The target is Coenzyme Q-binding protein COQ10 START domain-containing protein.

Target sequence: MPPGDRCAISRRPDCNAATVRSALRIRMDAPLERVFALAADVERWPEWLPHYRYVRRLPNRAGERRFAMGARRGPIPVRWEAIQRPHPSEGVIEFEHTGGVTRGMQVAWRLSQGDDGVDVTIEHQLSLKWPVIGELVASWVIGPQFVEAIARRTLRRIKQLSEDGLGARADEAAL

Starting nanobody binder, numbered sequentially along the chain: DVQLQASGGGSVQAGGSLRLSCVASQNISRFFIMGWYRQVPGSQRERVALIFGDDIDYAGSVEGRFTISRDNAKNSIYLQMNNLKPEDSAVYYCRAINLLDYWGQGTQVTVSS

This is the structural model for those sequences.
């Protein structure tokens, strides 16, 4: 009798997995390092980003930057835990969701220097390992739509913040 | 408004050491990114070492030789430069970033063969 699982080829590391991907892009007319600082300093996000209720540093293991994060999508609270891995020399900030409905989601902010500013892309990837019902809910309704909506608002607000001081600091840099 | 004052440059022979200091006019714990850049005449400023949050990042050319550190009580960051090479000769600038981007005045480092 054949096995009940059809993913026997690769030792079933991702036998009933499905991958959901999305990308959000925005241009910010600001220096790359400034955009990076605003995007990486998540503990300050509740001060800058009205849709964030809190970001709390969790006890870290072996130098990990671990956070409990709470935001809202309209009136609906959304909470997760994540590990953040900033790579300033590459212009990359990675997040791995370690708790909540989106557990296992990989997020990457990619900053690349353009002609007159920084191109910022947020990529989300979620590999679904739940039973079939959980996979359908996470891939279609709860995970990507909630995270993407929060991420889109985050990008817009960081764009505003990074661009507000553009002219005021040029004189100091020239000294 | 924030002022950054860099100091500690000078001349040294190859293999020697120098320690750069950067003093801020405000509490440095408020800057997510602080660090050091350097510039050789005719080139762009290049990153040397950054502190971001609790983590540190070094340029590959200085890793293992340079150490960046922070002293919040003195509102200062430092760059300990060991085993200096002639290619480390440059003007060194400190930088601090929060909502705004601040640069210090440079301090010259000259490494002779």

Every structure and effect here comes from a computer model's assessment of the interface, not from measurement.

## Mutant 1: F32N and D54T

The starting binder has no reliably modelled pose, so its contacts are unknown. What happens when F32N in CDR1 and D54T in CDR2 introduce small polar side chains?

Result: The predicted effect is negative, and the start remains the parent sequence, the best design so far. The mutant also lacks a reliable pose, so contacts cannot explain the decline.

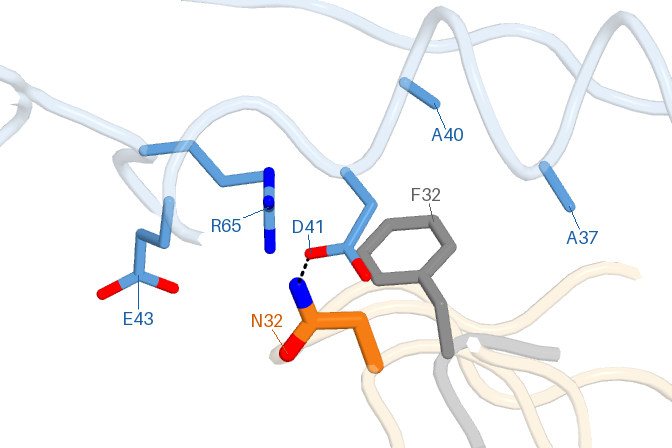
F32N near target Ala37, Ala40 and Asp41, with the old side chain in gray, the new one in orange and target residues in blue. Each close-up shows one of several predicted models, with close polar atoms joined by dashes; a bond that most other predictions lack is treated as absent in the text.

## Mutant 2: F32I and Y102H

Neither Phe32 nor Tyr102 of the binder has known partners. How does it fare when F32I trades a ring for a branched hydrocarbon and Y102H puts a smaller ring in CDR3?

Result: The pair has a negative predicted effect and is dropped. The pose stays uncertain, and neither change can be blamed alone.

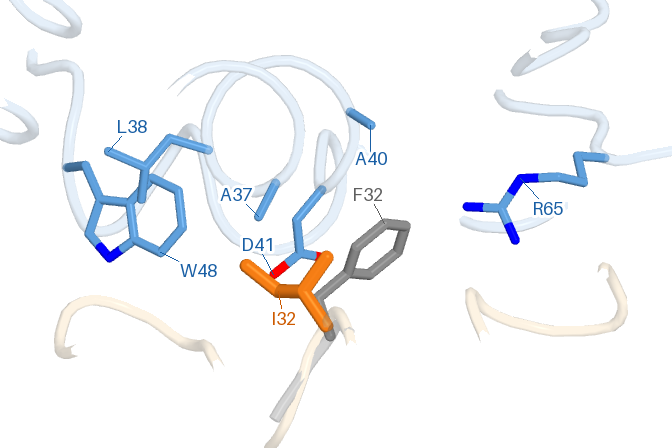
F32I beside target Ala37, Leu38, Ala40 and Asp41.

## Mutant 3: R95Y

R95Y replaces the binder's charged Arg95 in CDR3, whose contacts are unknown, with a neutral aromatic residue. Does this help?

Result: The prediction is negative, so Arg95 stays. No dependable pose emerges to suggest why.

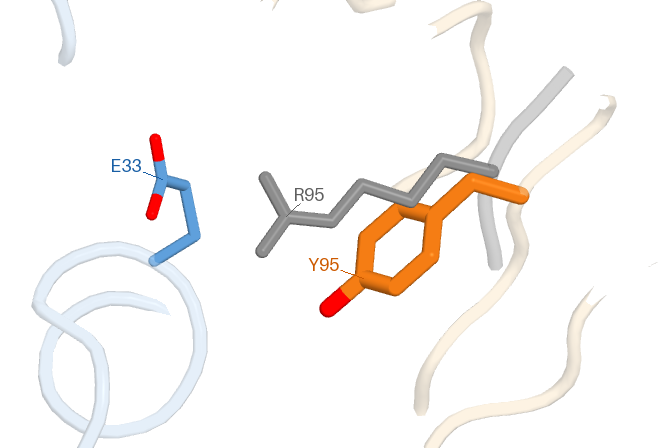
R95Y with target Glu33.

## Mutant 4: F52L and D54R

In the binder's CDR2, F52L removes a ring and D54R reverses a charge. Neither old residue has established contacts. What follows?

Result: Together they are predicted to have a negative effect, and the parent sequence stands. The binder still cannot be placed with confidence, leaving the cause open.

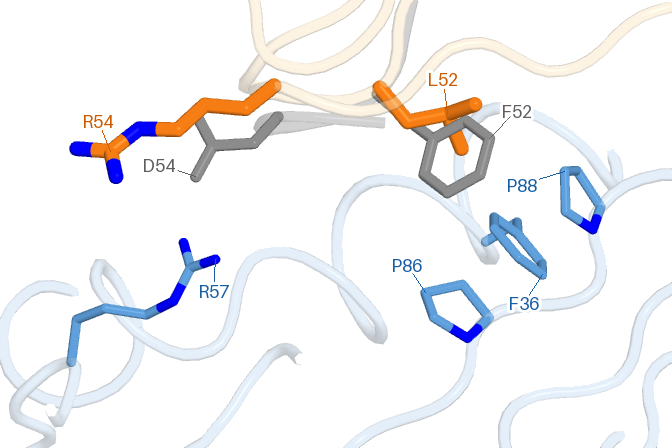
F52L and D54R among target Phe36, Arg57, Pro86 and Pro88.

## Mutant 5: D54E and N98G

The partners of binder Asp54 and Asn98 are unknown. What comes of lengthening the acid with D54E while removing a CDR3 side chain with N98G?

Result: The predicted effect is positive, and both changes enter the parent sequence. A credible pose appears, with Glu54 forming a salt bridge to target Arg57 and Gly98 grazing target Arg34, Ala37 and Leu38. The longer acid may reach the arginine more easily, or glycine may let CDR3 settle against the helix, but their shares cannot be separated.

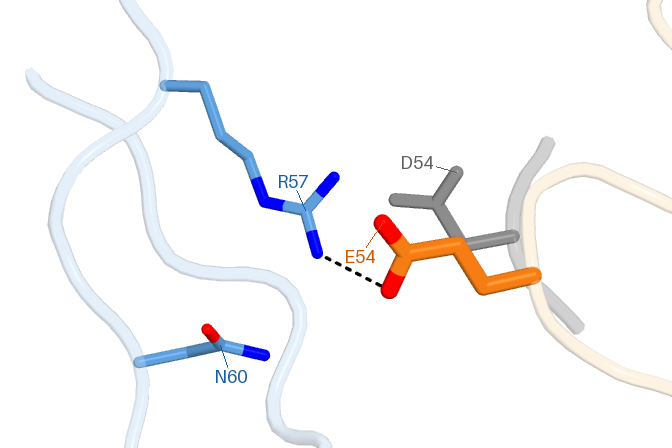
D54E with target Arg57 and Asn60.

## Mutant 6: G53F

Binder Gly53 in CDR2 makes only slight contact with target Arg65. What does adding a bulky ring through G53F do?

Result: The predicted effect is strongly negative, and Gly53 is retained. The pose becomes unreliable, perhaps because the loop needs glycine's flexibility or has no room for a ring.

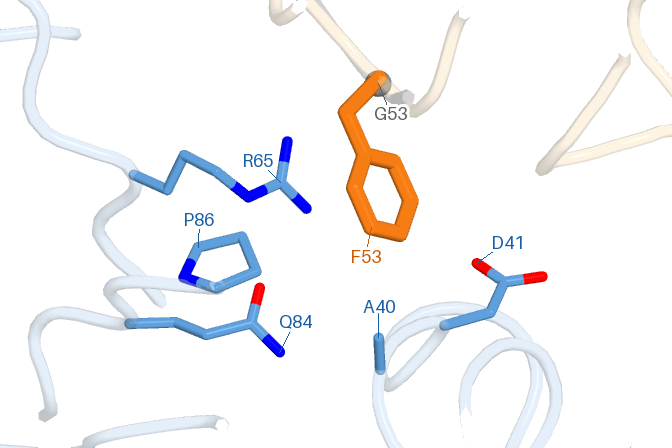
G53F near target Arg65, Gln84 and Pro86.

## Mutant 7: L100R

Binder Leu100 in CDR3 rests against target Gly165 and Arg169. How does the site respond to the positive charge of L100R?

Result: The predicted effect is about neutral, and the parent sequence keeps leucine. Arg100 only brushes target Arg34, Leu166, Gly167 and Arg169, suggesting that leucine's packing contributes little.

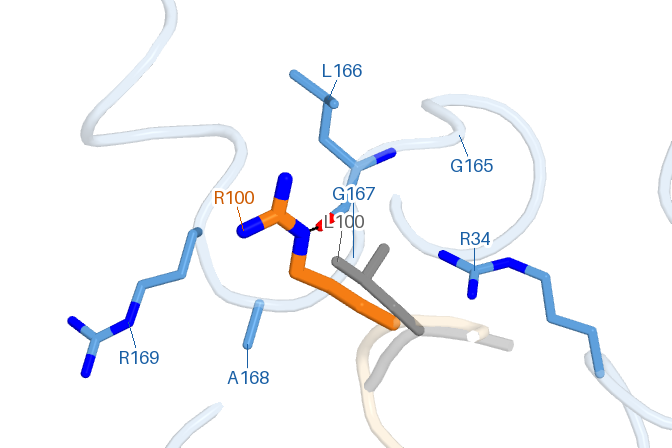
L100R beside target Arg34 and the stretch from Gly165 to Arg169.

## Mutant 8: R95N

Binder Arg95 now lies against target Glu33 and forms a salt bridge with it. What happens when R95N makes it shorter and uncharged?

Result: A large negative effect is predicted, and the change is discarded. The binder loses its well-defined placement, plausibly because the charge pair with target Glu33 helps anchor it.

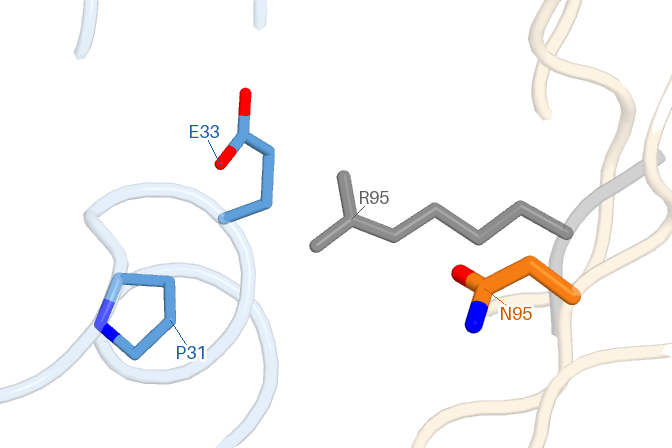
R95N with target Pro31 and Glu33.

## Mutant 9: F32Y

Binder Phe32 sits against target Ala40, Asp41 and Arg65. Does adding a hydroxyl to its ring with F32Y matter?

Result: The predicted effect is strongly positive, making this the new parent sequence. Tyr32 packs along the target helix at Phe36, Ala37 and Ala40, and against neighboring Asp41. Binder Ile33 gains contact with target Glu33, binder Phe52 exchanges target Pro86 for Phe36, and binder Glu54 adds a salt bridge to target Arg65. The polar tip probably favors a ring position that seats both CDR1 and CDR2 better.

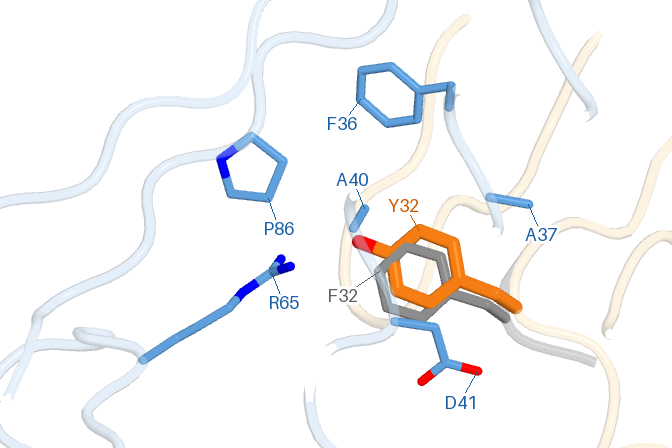
F32Y among target Phe36, Ala37, Ala40, Asp41 and Arg65.

## Mutant 10: Y32E

Binder Tyr32 covers target Phe36, Ala37, Ala40 and Asp41. What is the effect of Y32E, which substitutes a flexible acid?

Result: Sharply negative, in the prediction, so Tyr32 stays. No trustworthy pose remains. Glutamate likely covers this largely nonpolar patch poorly and may be repelled by target Asp41.

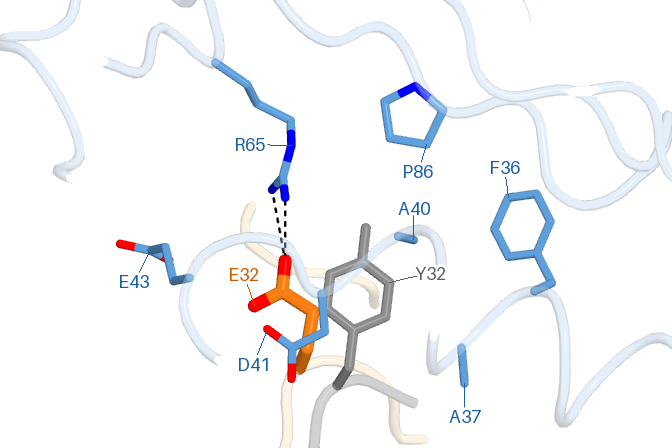
Y32E near target Phe36, Ala37, Ala40 and Asp41.

## Mutant 11: E54F and L99F

Binder Glu54 pairs with target Arg57 and Arg65. In CDR3, Leu99 packs against target Trp48 and Leu161 and has a backbone hydrogen bond to target Arg34. How do two new rings, from E54F and L99F, perform?

Result: The predicted effect is strongly negative, and neither is kept. Phe99 preserves leucine's contacts, while Phe54 leans on target Arg65 without either salt bridge. Binder Ile33 and Phe52 also lose their packing against target Glu33 and Phe36, respectively. The missing charge is a likely cause, though extra bulk at position 99 may contribute.

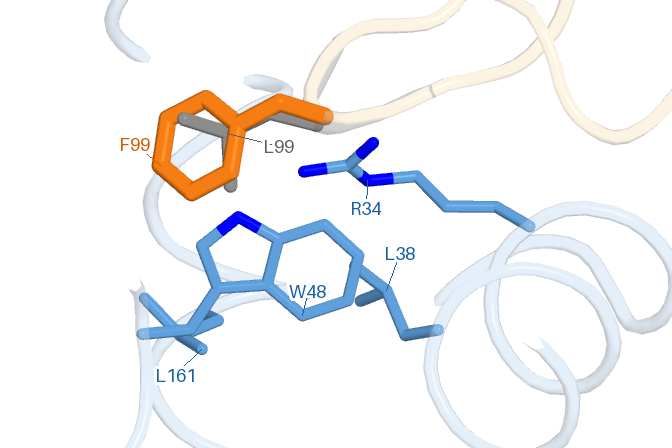
L99F with target Arg34, Leu38, Trp48 and Leu161.

## Mutant 12: E54V

What if E54V alone replaces the binder's acid, which bridges target Arg57 and Arg65, with a small hydrophobic residue?

Result: This change has a negative predicted effect, and Glu54 remains. Val54 barely reaches target Arg65, supporting the idea that these arginines favor an acidic partner.

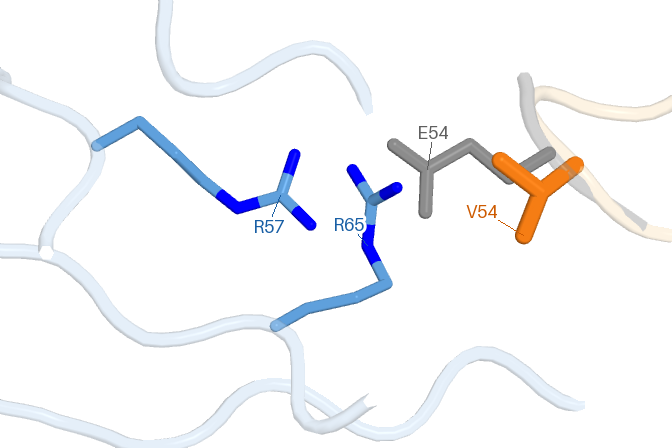
E54V beside target Arg57 and Arg65.

## Mutant 13: D57T

Binder Asp57 in CDR2 lightly touches target Ser89. What does removing its charge with D57T achieve?

Result: The prediction is essentially unchanged, and the parent sequence stays as it is. Thr57 packs against target Pro88, but that contact brings no evident net gain.

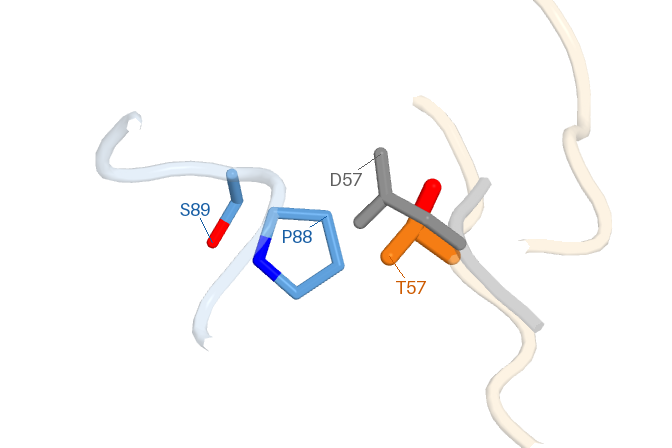
D57T with target Pro88 and Ser89.

## Mutant 14: D57V and L100G

Binder Asp57 skims target Ser89, and binder Leu100 rests on target Gly165. What happens when D57V makes the first hydrophobic and L100G removes the second's side chain?

Result: The predicted effect is positive, and both changes are carried forward. Val57 packs against target Pro88, Gly100 just grazes target Arg34, and the pose shifts, with binder framework residue Arg47 gaining a salt bridge to target Glu33. Valine may suit proline's nonpolar ring better than threonine does, and glycine may permit the shift, but neither change is tested alone.

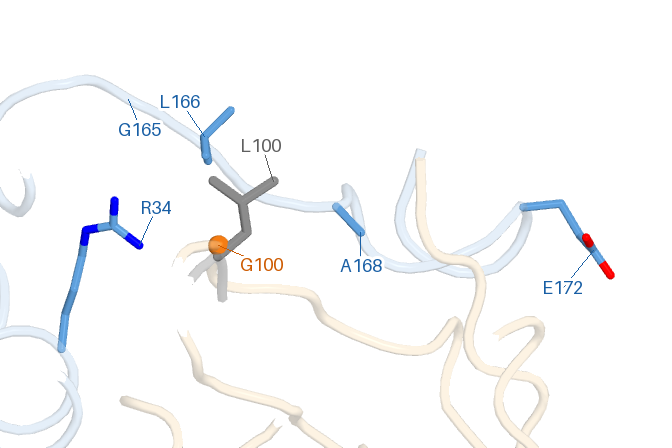
L100G near target Arg34, Gly165 and Leu166.

## Mutant 15: F52I and R95D

Binder Phe52 lies against target Phe36 and Pro88, while binder Arg95 now has only marginal contact with target Pro31 and Glu33. What follows when F52I removes the ring and R95D reverses the charge?

Result: The pair is rejected, with a strongly negative predicted effect and no reliable pose. Isoleucine may fill the ring's space poorly, Asp95 may repel target Glu33, or both.

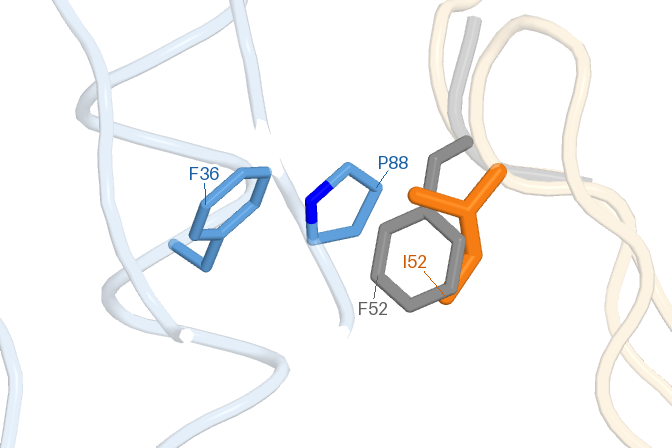
F52I with target Phe36 and Pro88.

## What the predictions favor

The best design is mutant 14, which carries F32Y, D54E, D57V, N98G and L100G. It has a confidently modelled interface and is predicted to be far better than the start.

Final sequence: DVQLQASGGGSVQAGGSLRLSCVASQNISRFYIMGWYRQVPGSQRERVALIFGEDIVYAGSVEGRFTISRDNAKNSIYLQMNNLKPEDSAVYYCRAIGLGDYWGQGTQVTVSS

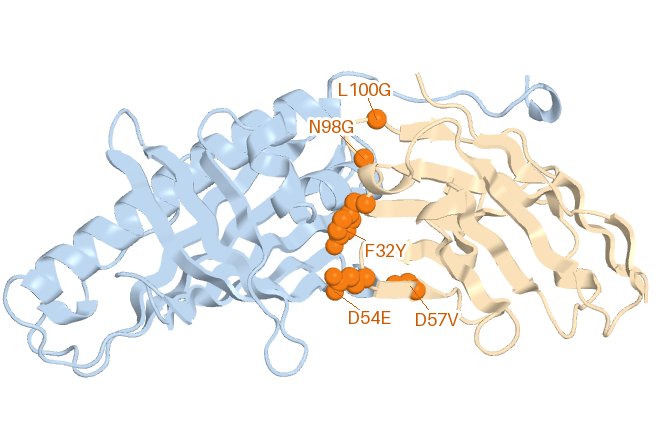
The final complex, with the target in pale blue, the binder in pale orange and side chains that differ from the start as orange spheres.

The predictions most clearly favor tyrosine at binder position 32, covering the target patch from Phe36 to Asp41, and glutamate at 54, pairing with target Arg57 and Arg65. Binder Asp55 also pairs with target Arg65, and binder Arg47 with target Glu33. Valine at 57 and glycines at 98 and 100 are favored only as parts of paired changes.

Hydrophobic side chains carry much of the remaining modelled interface. Binder Ile33 and Ile97 lie on the target helix around Ala37, binder Phe52 and Val57 meet target Pro88, and binder Leu99 and Trp103 rest on target Trp48 and Ala170, respectively. Backbone hydrogen bonds link binder Ser29 to target Arg44 and binder Leu99 to target Arg34.

In the binder, the predictions argue against an acid at 32, a bulky ring at 53 and loss of the acid at 54. They also favor keeping Arg95 and, less certainly, Phe52, which is only ever replaced alongside another change.